# Side-chain swaps in an antibody Fv against a luciferase domain-containing protein

The target was a luciferase domain-containing protein from Bacillales.

Target sequence: MKQSKRDFLMEQLLLWPGVTVQPHRFGGDEFVLDGKEIGHLHGDHLVDLMLTKPVRDRVVEAGLASPHHIYPDSGWVSVYLKTTEDVKQAIELLRMNYERIEKSRKA

Starting Fv, with the heavy chain (HC) and light chain (LC) each numbered sequentially: VH: QVQLQQWGAGLLKPSETLSLTCAVYGGSLRGGYWSWIRQPPGKGLEWIGEILHSGTTNYNPSLKSRVTMSVDTSKNQFSLKVSSVTAADTAVYFCARRTEELGGMDVWGKGTTVTVSS VL: QSVLTQPPSASGTPGQRVSISCSGSSSKFSAGLVWWYQQLPGTAPKLLIFFGDRRPSGVPDRFSGSKSGTSASLAISGLRSEDEADYYCAALDTTVSARVFGTGTKVTVL

This is the structural model for those sequences.
């Protein structure tokens, strides 16, 4: 009973306090904290998320994610889930957004 | 430039509570993830956890049952308590700032040596 | 308990290149998203590398990070006596969202 990449990623993110999942409007699963999108998952193969532009540039330059194919000059990045390491890397990048949303909360 | 200054009692008996404070200068608590890290003598670094200005925390699971962090936004300070100490808690304790842009701890306090008597 | 393993020591003569590996359980860590810290004797750690291979402002380019297979590496080229220190990698354990430091490597300059 091997867990899919989607199910594993969902299980990990739902352990994070306050995270909920809703359908993404172009299909797939959208992860939300405090009404703000952490990122979204397309099927079992692709995670898209929005980073701040400075962090996005550093992450792309480090080879940790790809520029978004439609919005290459934006903060959007894509992680293609080919291996187990790709899933963990996607979780790490999603964690950065979760933490950014937590930091932006009122005291 | 953000700077951190830390203090607290350095000598404890077993079962007492360790209490340390870190003050943030040159920046606001709102500007970071405020971390505590410890280093037993001759050993490596161990992450204890971090706190946000809102009071939200993320603790090392191995220590979570004994650790409490807090913030005092009026003084621009954050604090660590570790309850029920034993000799295994003897270490140098550092406070540090972590930022989203680096993801790592880029500003550190000088450390506070805490010794738990045997 | 999560462990990031480093060699306990490494050494070189001035001008040489020294490399330090960092590896952990592939079920918990990604080798691509690693931080490196330098700790000079008696001091707090200093961030050398973030996101695997990026350097903060003020860190010389003779310090470089890379990934080799499933492990991360720190290289020090043009080794100098002031590089004699302990070096720690760090990463996020994604299963419990906890930050973990490596076991540490003492670099000696001969």
């Amino acid at each position: 009973m091997k867990q899919s990449k989607r199910d594993f990623l969902m299980e990990q993110l739902l352990l994070w306090p306050g995270v909920t999942v809703q359908p993404h409007r172009f299909g797939g699963d959208e992860f939300v904290l405090d009404g703000k999108e952490i990122g979204h998952l397309h099927g079992d193969h692709l995670v898209d998320l929005m980073l701040t532009k400075p962090v996005r540039d550093r992450v792309v330059e480090a080879g940790l994610a790809s520029p978004h194919h439609i919005y290459p000059d934006s903060g959007w990045v894509s992680v293609y889930l080919k291996t187990t390491e790709d899933v963990k890397q996607a979780i790490e990048l999603l964690r950065m957004n979760y933490e950014r949303i937590e930091k932006s909360r009122k005291a | 430039q953000v700077q951190l200054q830390q203090w607290g009692a350095g000598l404890l008996k077993p079962s007492e509570t360790l209490s340390l404070t870190c003050a943030v200068y040159g920046g606001s608590l709102r500007g970071g993830y405020w971390s505590w890290i410890r280093q037993p003598p001759g050993k490596g670094l161990e992450w204890i956890g971090e706190i946000l200005h809102s009071g939200t925390t993320n603790y090392n699971p191995s220590l979570k049952s004994r650790v409490t962090m807090s913030v005092d936004t009026s003084k621009n300070q954050f604090s660590l308590k570790v309850s029920s100490v034993t000799a295994a808690d003897t270490a140098v304790y550092f406070c540090a700032r972590r930022t989203e842009e680096l993801g790592g701890m880029d500003v550190w306090g000088k450390g506070t040596t805490v010794t738990v008597s045997s | 308990q999560s462990v990031l393993t480093q060699p306990p020591s490494a050494s070189g003569t001035p001008g040489q290149r020294v490399s330090i590996s960092c590896s952990g359980s592939s079920s918990k860590f990604s080798a691509g998203l690693v931080w490196w810290y330098q700790q000079l004797p008696g001091t707090a750690p200093k961030l050398l590398i973030f996101f695997g291979d990026r350097r903060p402002s003020g860190v010389p380019d003779r310090f470089s990070g890379s990934k080799s297979g499933t492990s991360a590496s720190l290289a020090i080229s043009g080794l100098r006596s002031e590089d004699e220190a302990d070096y720690y990698c760090a990463a996020l354990d994604t299963t419990v969202s906890a930050r973990v430091f490596g076991t540490g490597t003492k670099v000696t300059v001969l």

Every structure and every statement about binding here came from a computed prediction, not a measurement.

## Step 1: LC L33F and R99Y

LC Leu33 lay against target Leu64, Glu92 and Leu93, and LC Arg99 formed a salt bridge with target Glu99. In the L33F/R99Y variant, the predicted interaction with the target was greatly weakened, so the starting design was retained.

No reliable binding pose emerged. Phenylalanine may have crowded the leucine's niche, and tyrosine could not supply arginine's charge, but the two effects were not separated.

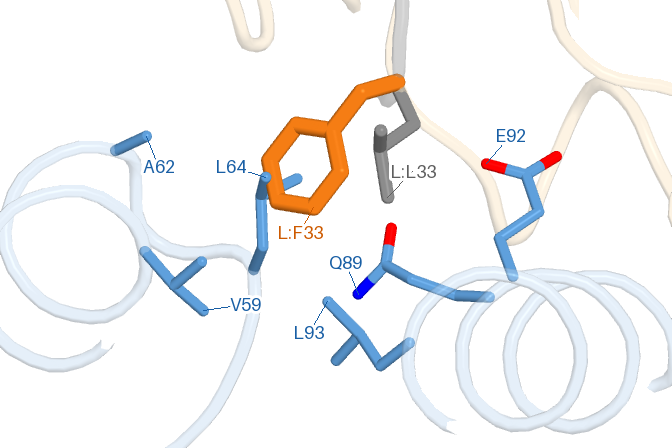
LC L33F laid onto the earlier pose near target Leu64, Glu92 and Leu93, with the old side chain gray, the new one orange and target residues blue. Only one of the repeated predictions is pictured each time, with dashes for its possible hydrogen bonds; the text follows the consensus of the predictions, so the two can differ.

## Step 2: LC L33R and L92E

LC Leu33 again started beside target Leu64, Glu92 and Leu93, while LC Leu92 rested on target Glu92 and Arg95. Swapping in L33R and L92E was predicted to leave the Fv a much weaker binder, and neither swap was kept.

The variant could not be placed with confidence. Both leucines probably covered nonpolar surface, including the carbon stems of charged side chains, where a new charge would pay heavily for shedding its water.

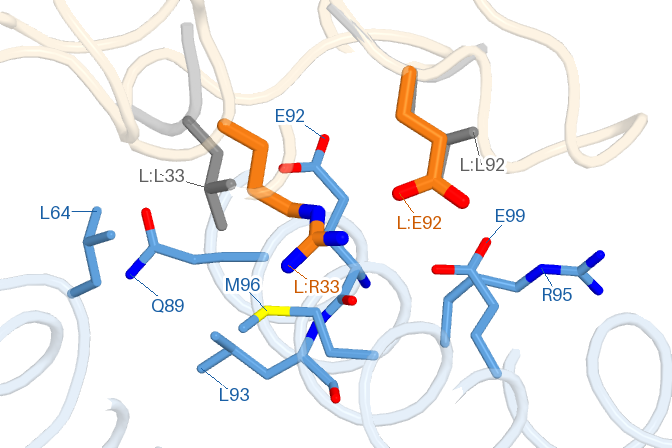
LC L33R and L92E laid onto the earlier pose near target Leu64, Glu92, Leu93 and Arg95.

## Step 3: LC D53N and T95S

LC Asp53, in CDR-L2, touched target Ala62, and LC Thr95, in CDR-L3, grazed target Gln12 and Leu15. The D53N/T95S variant was expected to bind more tightly than the start and became the best design so far.

LC Asn53 stayed against target Ala62 and added a hydrogen bond to its backbone, while LC Ser95 remained peripheral. An amide can donate a hydrogen bond where a carboxylate cannot, which offered a plausible explanation, although neither swap was tested alone.

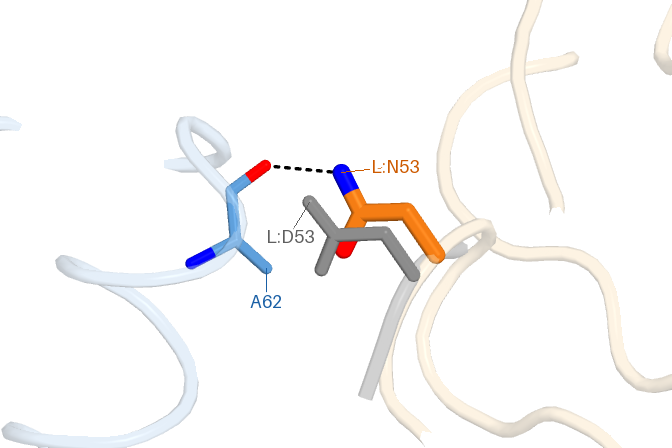
LC D53N beside target Ala62.

## Step 4: LC R54N and T94S

LC Arg54 formed a salt bridge with target Glu61 and touched target Ala62, while LC Thr94 leaned on target Ile91. For mutant R54N/T94S, predicted target binding was roughly preserved, and the swaps were not carried forward.

Both shorter side chains only skimmed the target, and LC Asn53 lost its hold on target Ala62. An exposed salt bridge can be worth little, but the contacts did not explain why all these losses were tolerated.

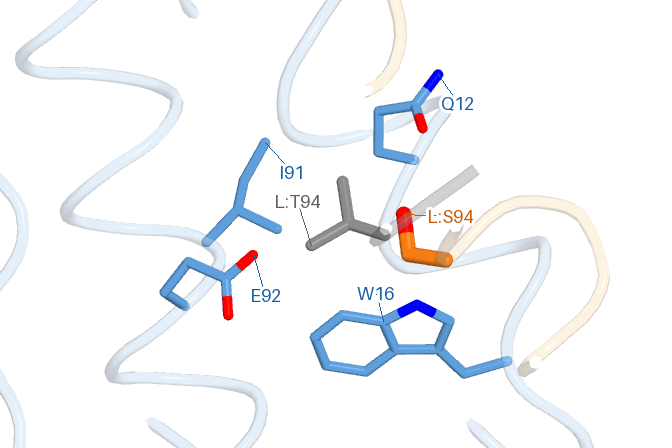
LC T94S with target Gln12, Trp16, Ile91 and Glu92.

## Step 5: HC S54Q and LC F51D

HC Ser54 scarcely reached target Lys106 and Ala107, whereas LC Phe51 sat against target Arg58, Leu64 and Met96. Predicted affinity for the S54Q/F51D variant fell sharply, and the pair was dropped.

HC Gln54 hydrogen-bonded to the backbone of target Glu102, and LC Asp51 formed a salt bridge with target Arg58 but no longer reached the target's Leu64 or Met96. The new polar contacts probably could not repay the loss of an aromatic ring from that hydrophobic patch.

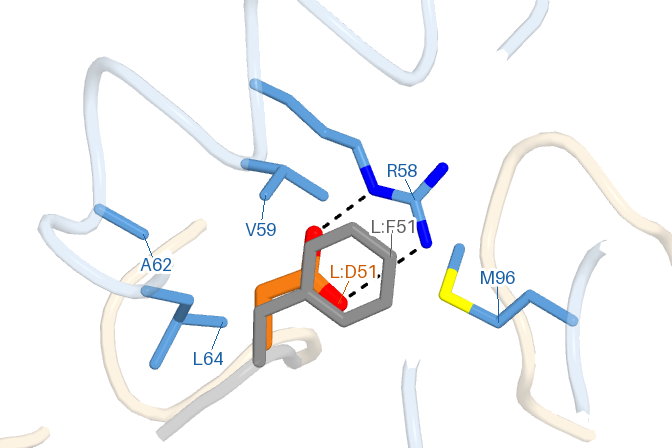
LC F51D with target Arg58, Val59, Leu64 and Met96.

## Step 6: LC K28L

LC Lys28, in CDR-L1, made only glancing contact with target Lys88. In the K28L variant, the modelled interaction with the target was strengthened, and this became the best design so far.

LC Leu28 settled against target Phe8 and Gln12, and a backbone hydrogen bond to target Lys88 passed from LC Ser26 to LC Ser27. As the only swap, K28L could take the credit. It likely helped by adding nonpolar contact and removing a positive charge near another one.

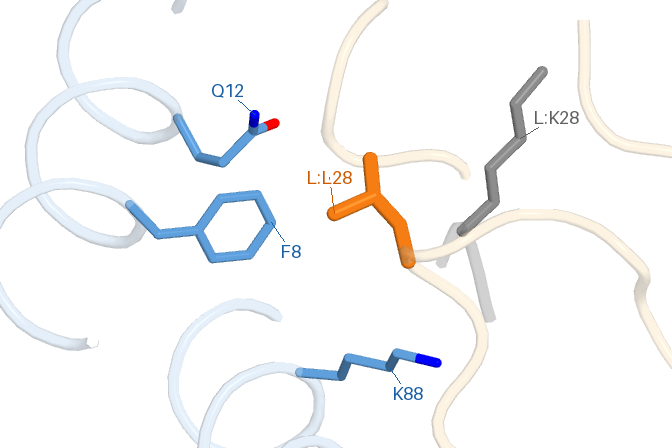
LC K28L with target Phe8, Gln12 and Lys88.

## Step 7: LC L92I

LC Leu92, in CDR-L3, lay along target Glu92 and Arg95. Swapping in L92I left the Fv a weaker predicted binder, so leucine stayed.

LC Ile92 merely brushed target Met96, and HC Tyr33 lost its hydrogen bonds to the target backbone at Glu99 and Arg100. Isoleucine has the same atoms as leucine but branches closer to the backbone, so shape, beyond hydrophobicity alone, seemed to matter here.

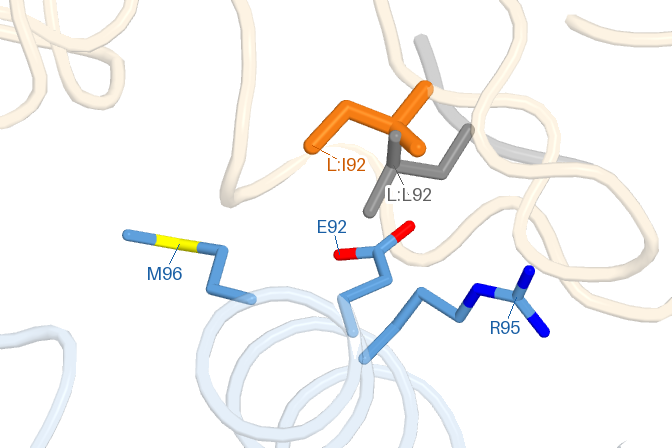
LC L92I with target Glu92, Arg95 and Met96.

## Step 8: HC Y33H

HC Tyr33, in CDR-H1, hydrogen-bonded to the backbone of target Glu99 and Arg100 and rested on target Glu99 and Lys103. The Y33H variant was expected to bind about as tightly as the best design so far and was not adopted.

HC His33 touched and hydrogen-bonded to target Lys103, whose salt bridge moved from HC Glu100 to HC Glu50. A smaller polar ring apparently sufficed, perhaps because the flexible lysine could change partners.

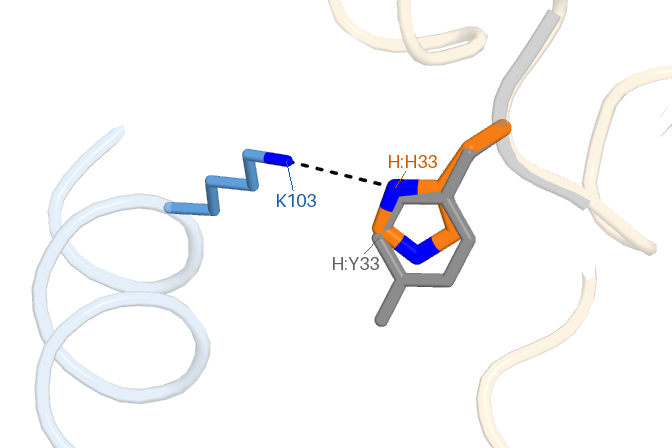
HC Y33H beside target Lys103, with the earlier binder laid onto the new pose.

## Step 9: HC L52M and LC N53D

HC Leu52 contacted target Glu102 and Lys103, and LC Asn53 held its hydrogen bond to the backbone of target Ala62. For mutant L52M/N53D, computed target binding was greatly diminished, and both swaps were discarded.

HC Met52 kept the leucine's partners, while LC Asp53 lost the hydrogen bond and most of its contact with target Ala62. Together with step 3, this suggested a preference for the neutral amide. Step 4 had lost the same bond harmlessly, however, so the added charge or the methionine may have mattered more.

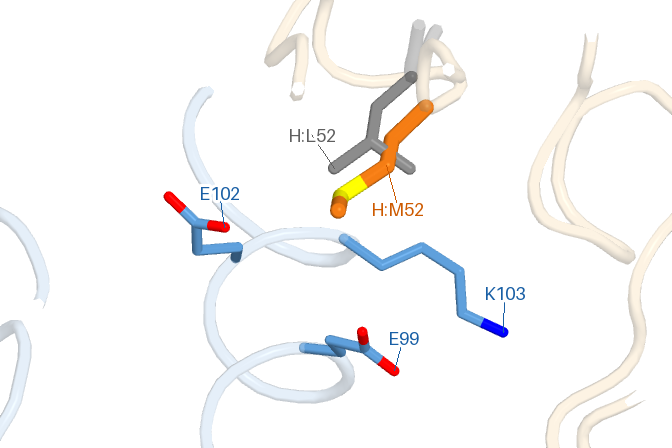
HC L52M with target Glu99, Glu102 and Lys103.

## Step 10: LC S30R and R54N

LC Ser30 touched target Lys88 and hydrogen-bonded to target Glu92 through both side chain and backbone. LC Arg54 paired with target Glu61. Predicted affinity for the S30R/R54N variant dropped steeply, leaving the best design so far unchanged.

LC Arg30 lost those hydrogen bonds and lay on target Glu85, close to the like charge of target Lys88, while LC Asn54 hardly reached the target. Since R54N had been tolerated in step 4, S30R was the likelier cause, though it was not isolated.

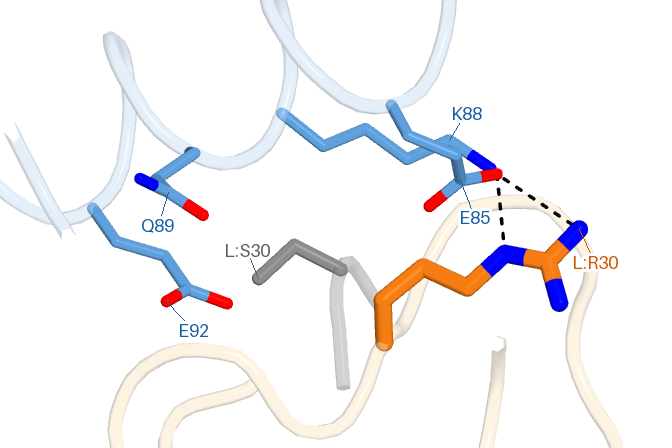
LC S30R with target Glu85, Lys88, Gln89 and Glu92.

## Step 11: HC E101D

HC Glu101, in CDR-H3, lightly touched target Val55 and Arg58. In the E101D variant, the predicted interaction was essentially preserved, and glutamate was retained.

HC Asp101 formed a salt bridge with target Arg58, but the pose shifted and HC Tyr33 traded its contacts with target Arg100 and Lys103 for target Glu102. The gains and losses may simply have cancelled.

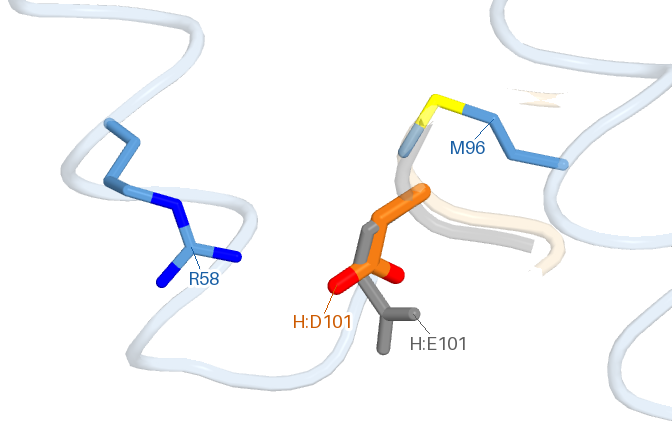
HC E101D with target Arg58 and Met96, the earlier binder laid onto the new pose.

## Step 12: HC L52I

HC Leu52, in CDR-H2, rested on target Glu102 and Lys103. Swapping in L52I was predicted to leave the Fv about as good a binder, and the swap was not kept.

HC Ile52 retained the contact with target Lys103, which also gained a hydrogen bond from the backbone of HC Arg30. The exchange that had been costly at LC position 92 was tolerated here, perhaps because the fit was looser.

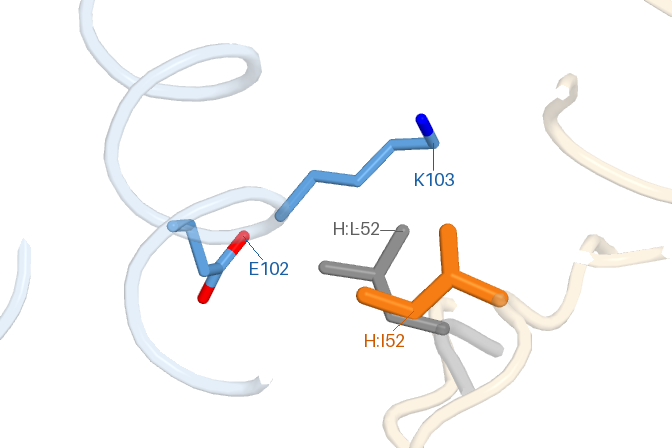
HC L52I with target Glu102 and Lys103.

## Step 13: LC L33H and F51D

LC Leu33 now contacted target Glu92 and Met96, and LC Phe51 covered target Arg58, Val59, Leu64 and Met96. The L33H/F51D variant was expected to bind far more weakly than the best design so far and was set aside.

No dependable pose was obtained. Both swaps put polar groups opposite the same largely nonpolar patch, a probable mismatch consistent with steps 2 and 5.

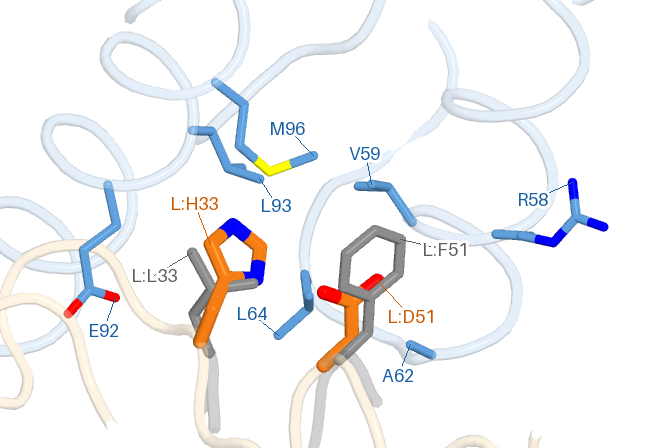
LC F51D and L33H laid onto the earlier pose near target Arg58, Val59, Leu64, Glu92 and Met96.

## Step 14: LC S26Q and S97K

LC Ser26 had no lasting target contact, while LC Ser97 hydrogen-bonded to target Arg95. For mutant S26Q/S97K, predicted target binding was severely diminished, so both serines stayed.

The arrangement of the complex was too uncertain to give new contacts. A long, positive lysine beside target Arg95 could have caused both crowding and repulsion, although a contribution from S26Q could not be excluded.

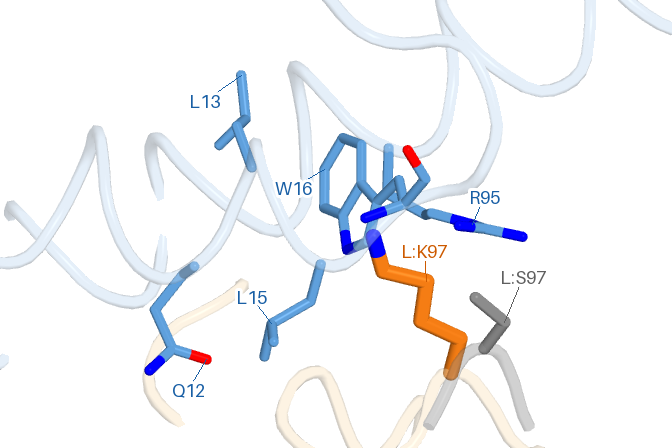
LC S97K laid onto the earlier pose near target Gln12, Leu15, Trp16 and Arg95.

## Step 15: HC S54T and LC S30R

HC Ser54 grazed target Arg105 and Ala107, and LC Ser30 touched target Lys88 while hydrogen-bonding to target Glu92. Predicted affinity for the S54T/S30R variant went far down, and it was not carried forward.

The Fv adopted a different pose. HC Thr54 made hydrogen bonds to target Glu102 and Lys106, but LC Arg30 only skimmed target Val21. As in step 10, arginine seemed a poor fit for the serine's site, though it again came with a second swap.

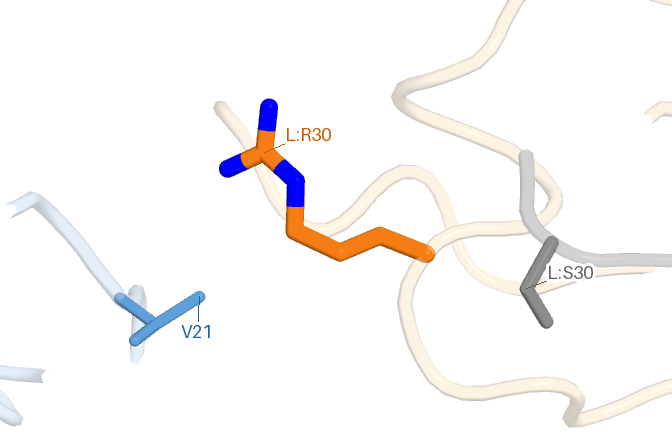
LC S30R near target Val21, with the earlier binder laid onto the new pose.

## Step 16: HC N58R and R98F

HC Asn58 made marginal contact with target Arg95 and Glu102, and HC Arg98 formed a salt bridge with target Glu99. In the N58R/R98F variant, the computed interaction was greatly weakened, and neither swap was retained.

The prediction settled on no trustworthy pose. Phenylalanine could not maintain the salt bridge, and the new arginine may have been repelled by nearby basic target residues such as Arg95. Either could have been responsible.

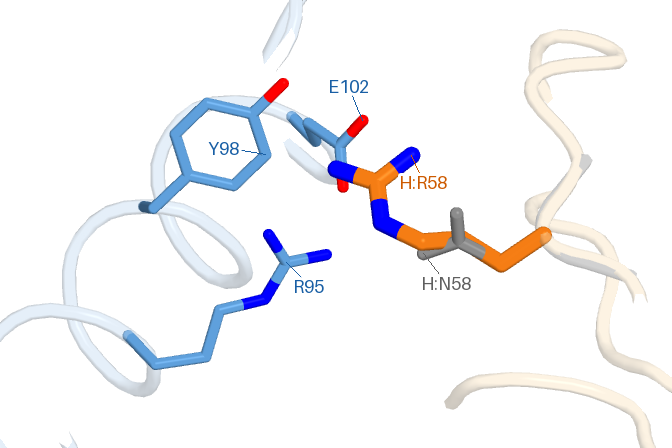
HC N58R laid onto the earlier pose near target Arg95, Tyr98 and Glu102.

## Step 17: HC N58D and LC G32R

HC Asn58 just reached target Arg95 and Glu102, and LC Gly32 just reached target Leu64 and Gln89. Swapping in N58D and G32R made the Fv a stronger predicted binder and the best design so far.

HC Asp58 formed a salt bridge with target Lys103, despite lying near target Glu102. LC Arg32 formed one with target Asp86, lay along target Glu85 and Gln89, and hydrogen-bonded to the latter. HC Glu50 also paired with target Lys103, while HC Tyr33 lost its bonds to the target backbone. Complementary charges at two underused positions probably explained the gain, but their shares were unknown.

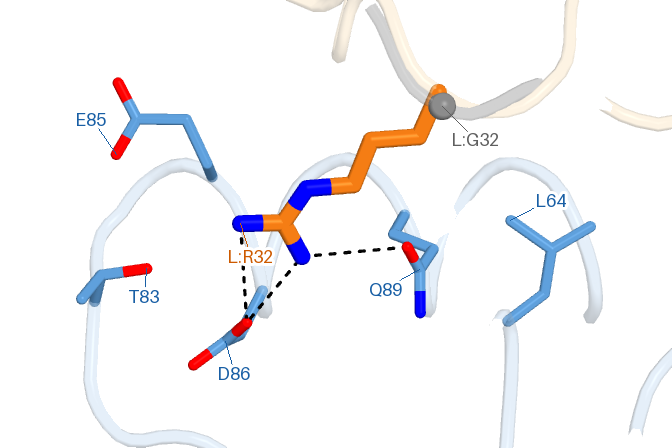
LC G32R with target Glu85, Asp86 and Gln89.

## Step 18: LC F51R and R99G

LC Phe51 still covered target Arg58, Val59, Leu64 and Met96, and LC Arg99 paired with target Glu99. The F51R/R99G variant was expected to bind much more weakly than the best design so far and was rejected.

It yielded no credible pose. Arginine would have brought charge into the hydrophobic patch beside target Arg58, while glycine removed a salt-bridging side chain and may have loosened CDR-L3.

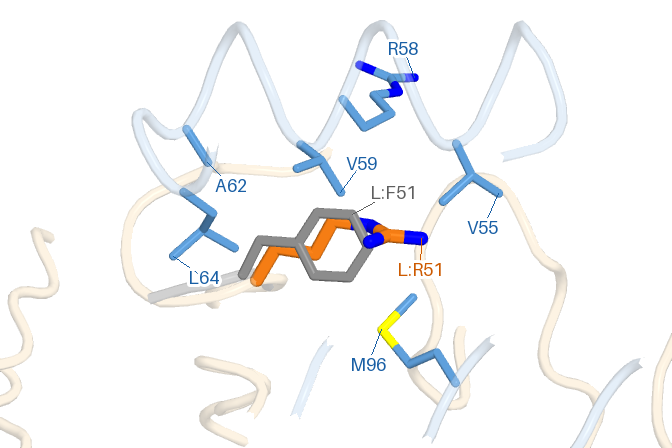
LC F51R laid onto the earlier pose near target Arg58, Val59, Leu64 and Met96.

## The best design and what the predictions favored

The step 17 design was the best overall, with far stronger predicted binding than the start. It carried HC N58D and LC K28L, G32R, D53N and T95S.

Final sequence: VH: QVQLQQWGAGLLKPSETLSLTCAVYGGSLRGGYWSWIRQPPGKGLEWIGEILHSGTTDYNPSLKSRVTMSVDTSKNQFSLKVSSVTAADTAVYFCARRTEELGGMDVWGKGTTVTVSS VL: QSVLTQPPSASGTPGQRVSISCSGSSSLFSARLVWWYQQLPGTAPKLLIFFGNRRPSGVPDRFSGSKSGTSASLAISGLRSEDEADYYCAALDTSVSARVFGTGTKVTVL

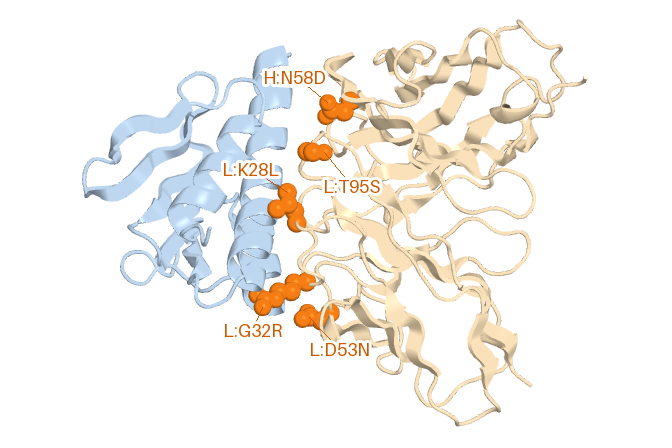
The whole final complex, with the target pale blue, the binder pale orange and side chains that differ from the start as orange spheres.

The predictions favored a nonpolar center supplied by the light chain: an aromatic LC Phe51 over target Val59, Leu64 and Met96, LC Leu33 beside it, and LC Leu28 reaching target Phe8. Leucine was also preferred at LC position 92, although its direct contacts did not persist in the final model.

Around that center, they favored small, neutral hydrogen-bonding residues: LC Ser30 at target Glu92, LC Ser97 at target Arg95 and LC Asn53 at the backbone of target Ala62. Charges fared best opposite a partner, with LC Arg32 at target Asp86, LC Arg99 at target Glu99, and HC Asp58 and Glu50 at target Lys103. HC positions 33, 52 and 101 tolerated histidine, isoleucine and aspartate, respectively, without predicted gain.

The changes to avoid, judged mostly from paired swaps, were charge at LC 51, polar or bulkier residues at LC 33, isoleucine or glutamate at LC 92, aspartate at LC 53, long basic side chains at LC 30, LC 97 or HC 58, and removal of LC Arg99 or HC Arg98.